# Designing a minibinder for a bacterial cyclic nucleotide-binding domain-containing protein

The target is a bacterial cyclic nucleotide-binding domain-containing protein.

Target sequence: MKTLDVVIAEHPFFSGFDPAHTALIAGCGRIAAYQPGEFLFQAGLPADDFFLLRRGTVALELEVPGRGPFRFGTATAGEVIGWSWLFPPYEWQFDARAIDAVGVVRFDGACLRGKCEADPVLGYAVMKAFAGVLVDRFIDTRLQLVDVYGHRG

Starting binder: GRRPTREERIQRQLNEAQIEYQQAFQEAVMEYLRALRELERAEDFDIEDFYRATREFLREFHQLQRDYYERIRRVLAS

The predicted pose of the binder on its target:
Amino acid sequence: MKTLDVVIAEHPFFSGFDPAHTALIAGCGRIAAYQPGEFLFQAGLPADDFFLLRRGTVALELEVPGRGPFRFGTATAGEVIGWSWLFPPYEWQFDARAIDAVGVVRFDGACLRGKCEADPVLGYAVMKAFAGVLVDRFIDTRLQLVDVYGHRG
Amino acid sequence: GRRPTREERIQRQLNEAQIEYQQAFQEAVMEYLRALRELERAEDFDIEDFYRATREFLREFHQLQRDYYERIRRVLAS
């Protein structure tokens, strides 16, 4: 069984982190797993975590009254989900549900905020990593948009 | 032409929502990258300025996503 430090160090989200910073953040995390169909989180519930995906596929869904779930995307190994813990009203905006067996590192948001507040260099590194995820997602989303428009309906 | 079906109208509205979201997202990313370049050129670089700029970008993205998801819900419920 891999230690939490090894699991975190292997995740692409931390590829640019100082090892000392990785160790501090590891103290806020724990390994967790989900079976197919289980929710990592659900819209409207309090958001106080974020997740680094290690394996498996997570469906990103919106519950639509009268219609049921609508899948707007997926997340897989190497990706990060869960930004709602950073901003008011600190509630999840969508459902995240395991499609298959999913393994993650789940971080306590309050723990991480406390460490980032105590160490602004760490705080910047964490925020920069999240920003990098969004920049990369923009590139991927742009490619997906082009495919949709090129598709014969 | 022919009047679109409900399904065709919904698909068009979803496409429009996605395009507008991606355009707003692109603008936010470009603004953030510009802000970072300005900070990096400053001789009195302060890590707190980078932290603040990055936090503001993440806050803006959060709001854009929230608005986009609400629009998707509204379109699908119509």

All structures and outcomes here are computed, not measured, and real binding may differ.

## Helix 1 and the later turns of helix 2

What happens when the binder takes F25L, Y32S and L76A?

The variant ranks worse than the starting design. Each side chain shrinks: Leu25 loses the target's Leu134, Ser32 leaves its Ala131, and Ala76 gives up its Phe70. A new backbone hydrogen bond to the target's Arg67 apparently cannot replace the lost nonpolar surface.

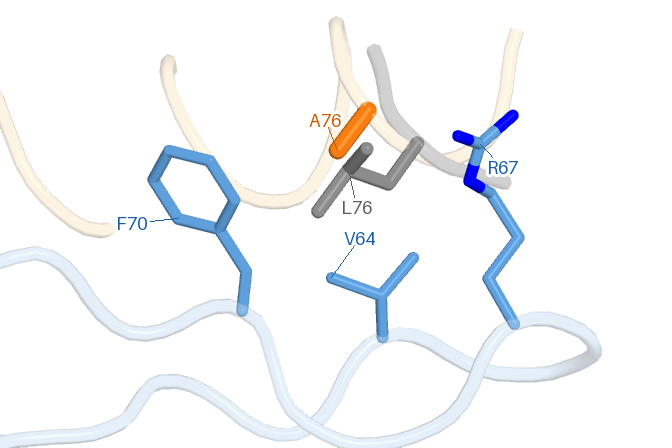
L76A beside the target's Val64, Arg67 and Phe70, with the old side chain gray, the new one orange and target residues blue. Here and below, any dashes link polar atoms that lie close in one sampled model; only those that persist from model to model count as bonds in the text.

How do R59F and Q65F in helix 2 fare?

Predicted affinity decreases. Phe59 lies against the target's Phe87, as arginine did, and Phe65 reaches its Phe72 and Phe94, where glutamine had no steady partner. These added aromatic contacts leave the decline unexplained.

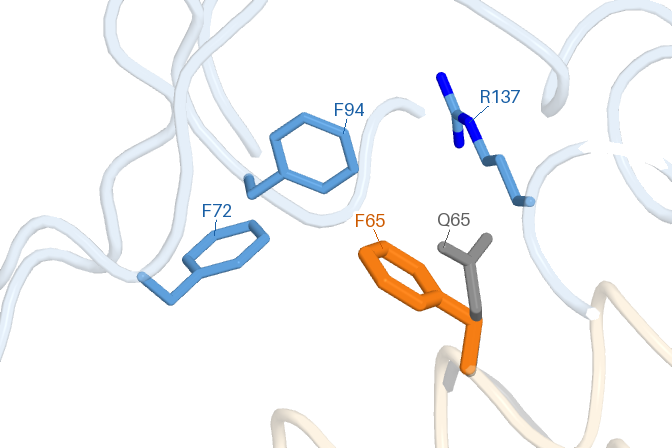
Q65F with the target's Phe72, Phe94 and Arg137.

What comes of Q22V, Y32W and Y69N?

The variant is less likely to bind, by the model. Val22 cannot keep glutamine's hydrogen bond to the target's Thr141 backbone, while Trp32 still meets Ala131. Asn69 gains a hydrogen bond to the target's Gln93 backbone but loses Phe72 and Phe94, placing a polar group by a largely oily patch.

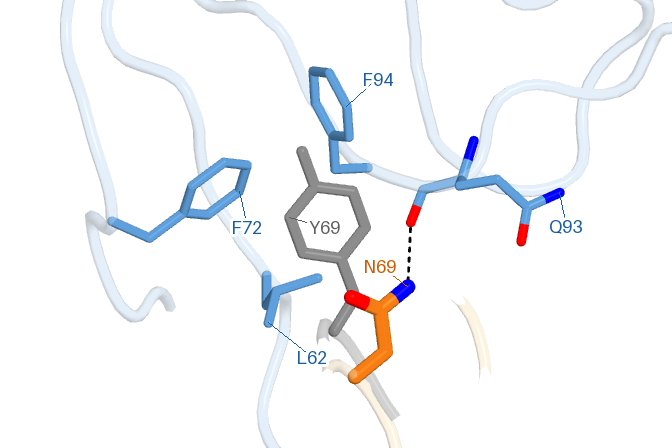
Y69N with the target's Leu62, Phe72, Gln93 and Phe94.

And Q22L with R73K and L76A?

This combination ranks worse. Leu22 reaches the target's Leu145, but the binder's hydrogen bonds to the backbones of Thr141 and Gln93 disappear with Gln22 and Arg73. Ala76 again leaves the target's Phe70, so several losses may contribute.

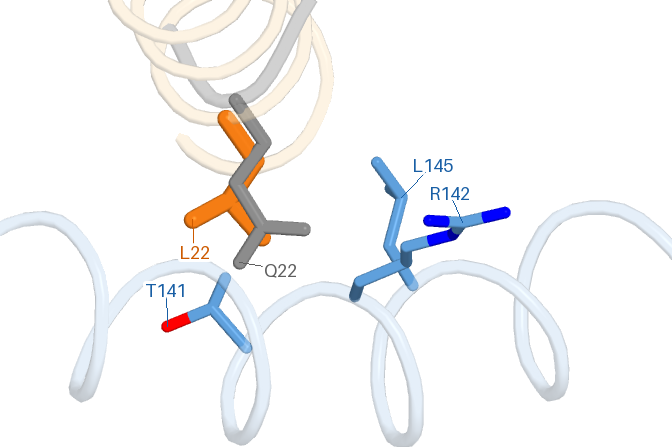
Q22L with the target's Thr141, Arg142 and Leu145.

What do F50Y and Y69V do?

Predicted affinity increases greatly, and both are carried forward in the best design so far. Tyr50 stays against the target's Tyr124, while Val69 keeps only Leu62 of its former partners. Elsewhere, binder Leu33, Phe61 and Gln65 gain the target's Val135, Trp83 and Phe94, respectively. A compact nonpolar residue at 69 may let the helices settle better, though neither substitution is tested alone.

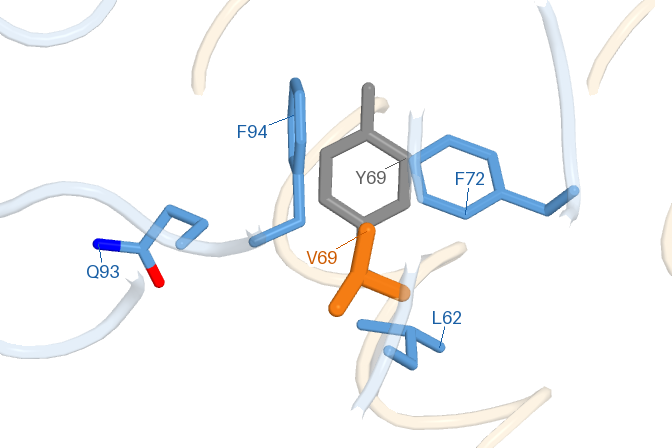
Y69V with the target's Leu62, Phe72, Gln93 and Phe94.

## The middle of the interface

Where do M30R, F61Q and I72M leave the design?

It ranks about the same, and they are not kept. Arg30 still touches the target's Phe138, Gln61 holds Leu134 but loses Trp83, and Met72 drops Phe70. The contacts do not show why these losses are tolerated.

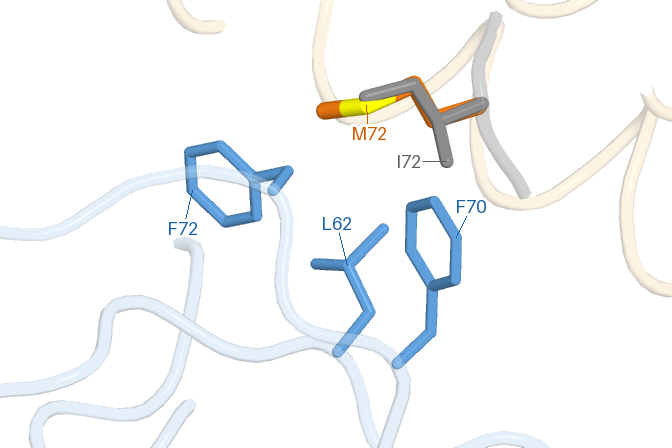
I72M with the target's Leu62, Phe70 and Phe72.

What follows from L58Q and F61Y?

The variant is far less likely to bind, by the model. Binder Leu58 sat among the target's Phe87, Met127, Phe130 and Ala131; glutamine keeps only Phe87 and hydrogen-bonds to the Leu86 backbone. Tyr61 trades the target's Leu134 for Phe87, and the binder shifts. Polar groups probably suit this hydrophobic pocket poorly.

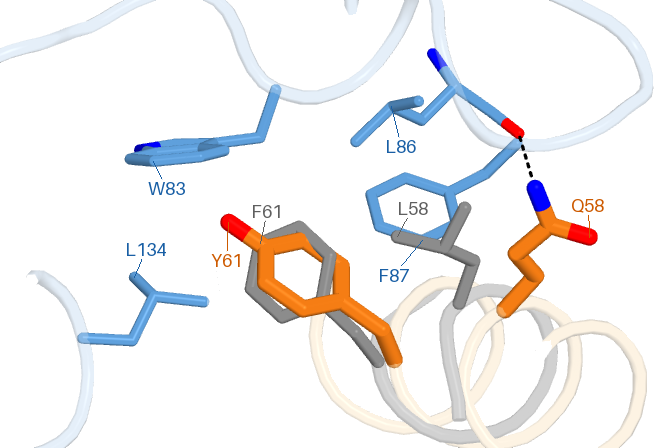
L58Q and F61Y with the target's Trp83, Leu86, Phe87 and Leu134, the old binder overlaid on the new pose.

How does the binder respond to V29M and H62V?

Predicted affinity is essentially unchanged, and neither is retained. Met29 adds the target's Leu134 to Val135 and Phe138, while binder Tyr32 and Leu33 lose Val135. Val62 exchanges histidine's hydrogen bond to the target's Ser84 for contact with Trp83. Gains and losses may cancel.

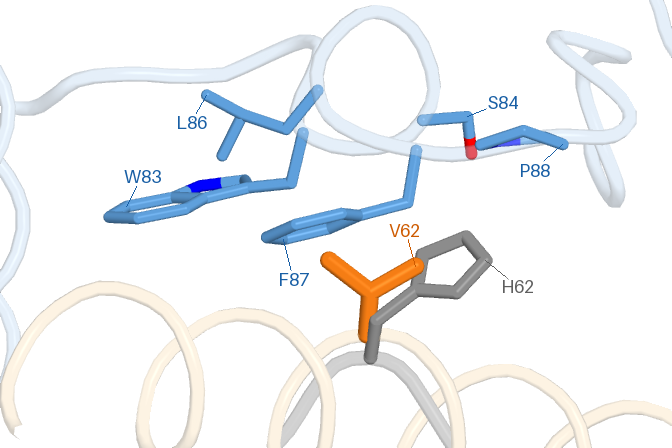
H62V with the target's Trp83, Ser84, Leu86, Phe87 and Pro88.

What about R59V with V69F?

The pair ranks worse than the best design so far. Val59 stays on the target's Phe87, and Phe69 recovers the partners tyrosine once had. However, the binder shifts, and its Val29 and Met30 lose the target's Phe138. A ring at 69 may gain local contact at the expense of fit elsewhere.

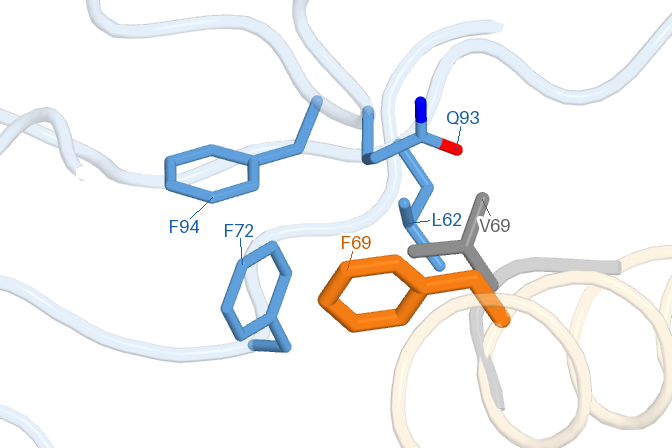
V69F with the target's Leu62, Phe72, Gln93 and Phe94.

## The edges of the interface

What is the effect of R6D, Y32V and R59K?

By the model, binding becomes less likely. Asp6 removes a positive charge near the target's Arg67 but finds no steady partner, and Lys59 keeps Phe87. Val32 no longer reaches the target's Ala131 or Val135, a plausible source of the decline.

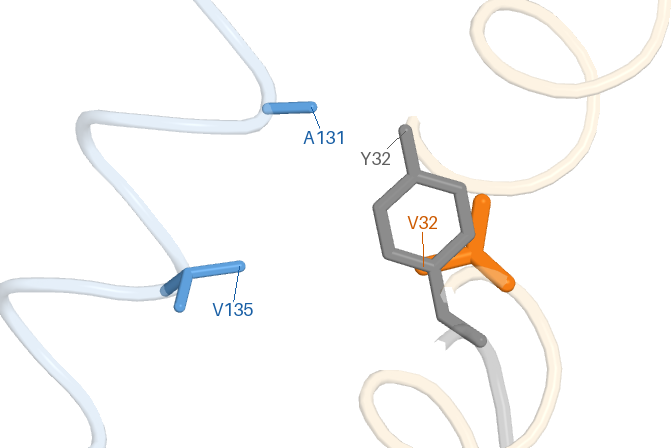
Y32V with the target's Ala131 and Val135.

How do L14R, R55G and L76F turn out?

Predicted affinity decreases. Arg14 keeps the target's Phe70, and Phe76 adds Arg67 to Val64 and Phe70. Gly55 only grazes the target's Phe87, where arginine made firm contact, and glycine's flexibility may also weaken helix 2.

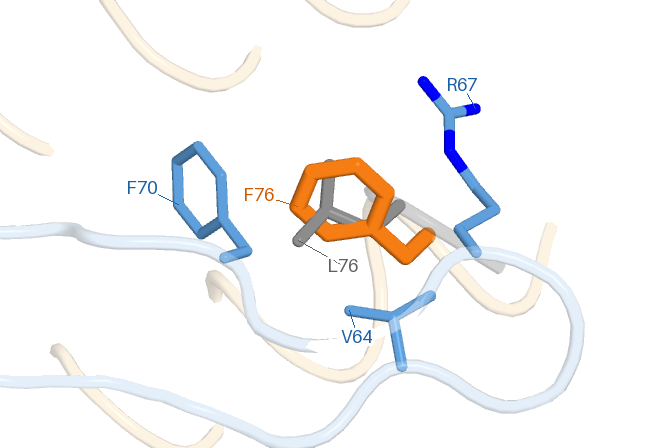
L76F with the target's Val64, Arg67 and Phe70.

What do Q26E, R55L and H62D bring?

The variant ranks better and becomes the best design so far, with all three carried forward. Glu26 remains on the target's Phe138, and Asp62 keeps Phe87 without the hydrogen bond to Ser84. Leu55 meets the target's Met127 instead of Phe87. That nonpolar pairing may help, as may the more negative charge, but their shares cannot be separated.

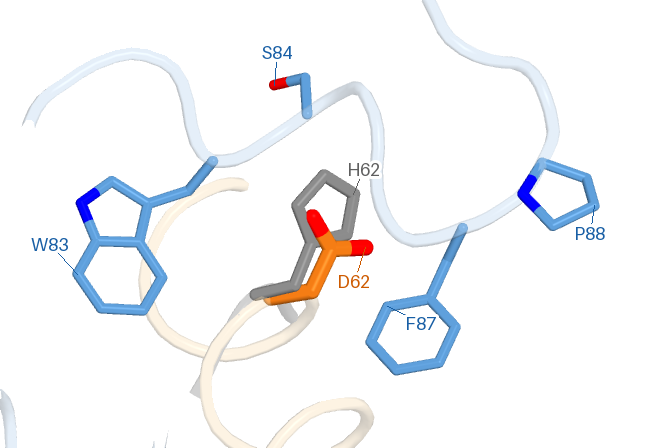
H62D with the target's Trp83, Ser84, Phe87 and Pro88.

What happens with V29I, I47V and Q65E?

The model finds this variant less likely to bind. Ile29 keeps the target's Val135 and Phe138, Val47 adds Val121 to Tyr124, and Glu65 stays on Phe94. Binder Phe25 loses the target's Phe138; that loss, or a charge beside the Phe94 ring, could be the cost.

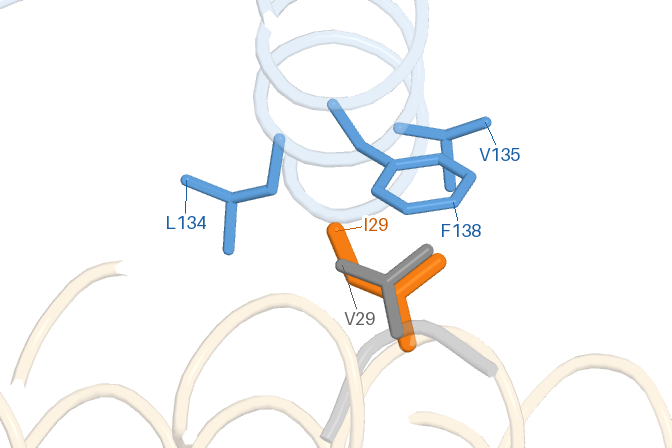
V29I with the target's Leu134, Val135 and Phe138.

## Around the target's Phe87 and Phe138

How does the combination A24E, L58I and E70R compare?

It ranks worse. Binder positions 24 and 70 have no steady target contact before or after. Ile58 gains the target's Trp83 and loses Ala131. Isoleucine branches closer to the backbone than leucine, which may suit the pocket or the helix less well.

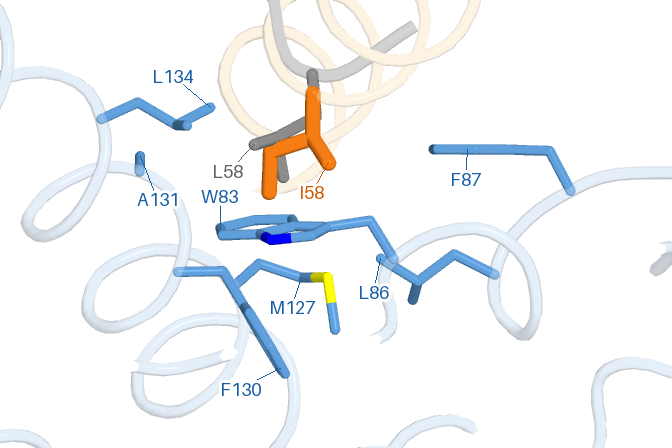
L58I with the target's Trp83, Leu86, Phe87, Met127, Phe130, Ala131 and Leu134.

What do E7D and M30L change?

Predicted affinity stays about level, and they are not adopted. Leu30 covers the target's Phe138 as methionine did. The shorter Asp7 loses the salt bridge to the target's Arg67, suggesting that this charge pair contributes little.

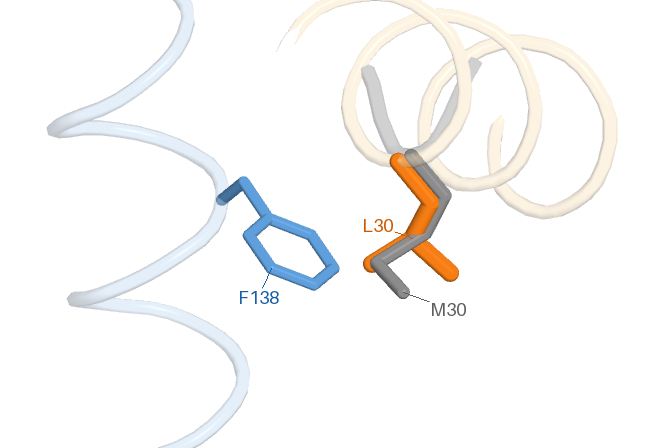
M30L with the target's Phe138.

What results from Q22L, T54A and L58I?

The variant is less likely to bind, by the model. Leu22 meets the target's Thr141, which glutamine now only brushed, and Ala54 keeps Met127. Ile58 adds the target's Trp83 and Leu134, but binder Met30 loses Phe138 and Leu55 trades Met127 for Phe87. More neighbors need not mean a better fit.

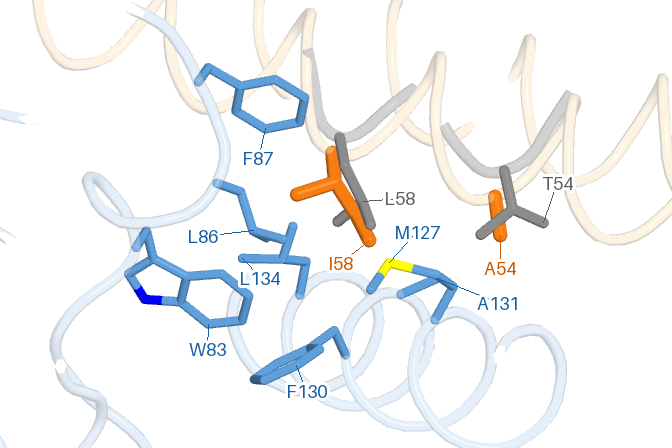
L58I and T54A with the target's Trp83, Leu86, Phe87, Met127, Phe130, Ala131 and Leu134.

And L58I paired with Q65E?

Predicted affinity decreases. Ile58 keeps leucine's partners and adds the target's Trp83, while Glu65 remains on Phe94. In helix 1, Val29 loses the target's Val135 and Met30 its Phe138, hinting that changes in one helix can loosen the other.

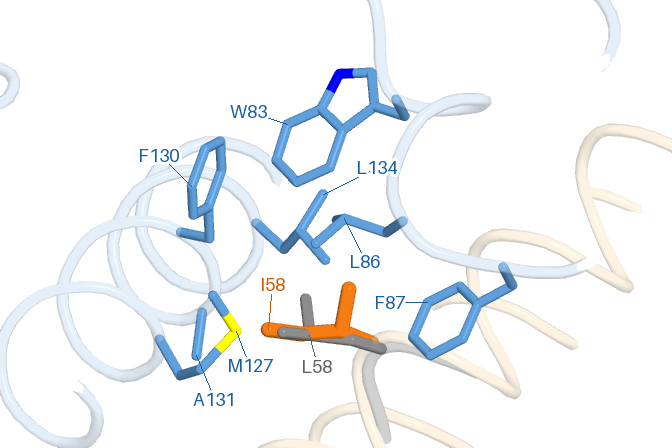
L58I with the target's Trp83, Leu86, Phe87, Met127, Phe130, Ala131 and Leu134.

How do M30R, L58V and R59G fare?

Together they rank far worse. Arg30 keeps the target's Phe138, and Val58 retains the pocket contacts and adds Trp83, but Gly59 hardly reaches Phe87. M30R appeared earlier in a neutral variant, so suspicion falls on adjacent valine and glycine, which both favor helices less than the residues they replace.

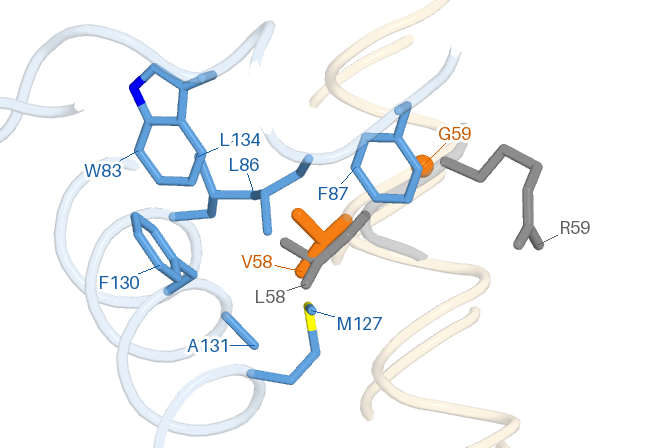
L58V and R59G with the target's Trp83, Leu86, Phe87, Met127, Phe130, Ala131 and Leu134.

## The resulting design and what the target wants

The best design overall carries Q26E, F50Y, R55L, H62D and Y69V. It ranks far better than the start, and its interface is predicted with confidence.

Final binder: GRRPTREERIQRQLNEAQIEYQQAFEEAVMEYLRALRELERAEDFDIEDYYRATLEFLREFDQLQRDYVERIRRVLAS

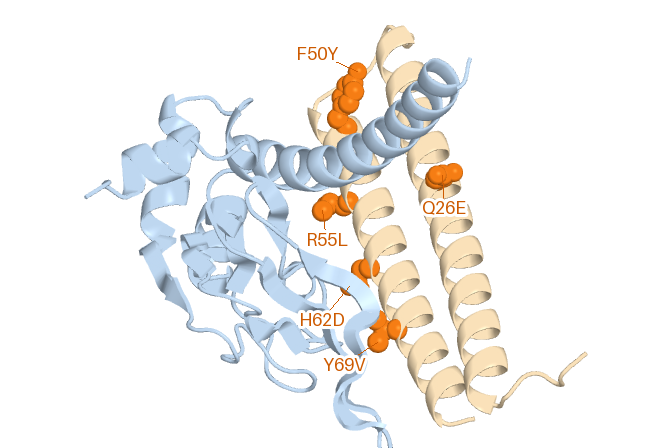
The whole final complex, with the target pale blue, the binder pale orange and side chains that differ from the start as orange spheres.

The predictions favor a broad nonpolar face, though every variant combines substitutions, so single-position preferences are inferences. Binder Leu58 belongs among the target's Phe87, Met127, Phe130 and Ala131: every variant replacing it ranks worse. Around it, binder Tyr50 and Tyr51 cover the target's Tyr124, Leu55 meets Met127, and the long Arg59 rests on Phe87.

In helix 1, hydrophobic Phe25, Val29 and Tyr32 cover the target's helix from Ala131 to Phe138. By the target's strands, the model favors compact Val69 on Leu62, neutral Gln65 on Phe94, Arg73 bonded to the Gln93 backbone, and Leu76 on Val64 and Phe70. Binder positions 30 and 62 appear more tolerant.

The predictions argue against polar or beta-branched residues at binder position 58, a ring at 69, small side chains at 32 and 76, and glycine within helix 2.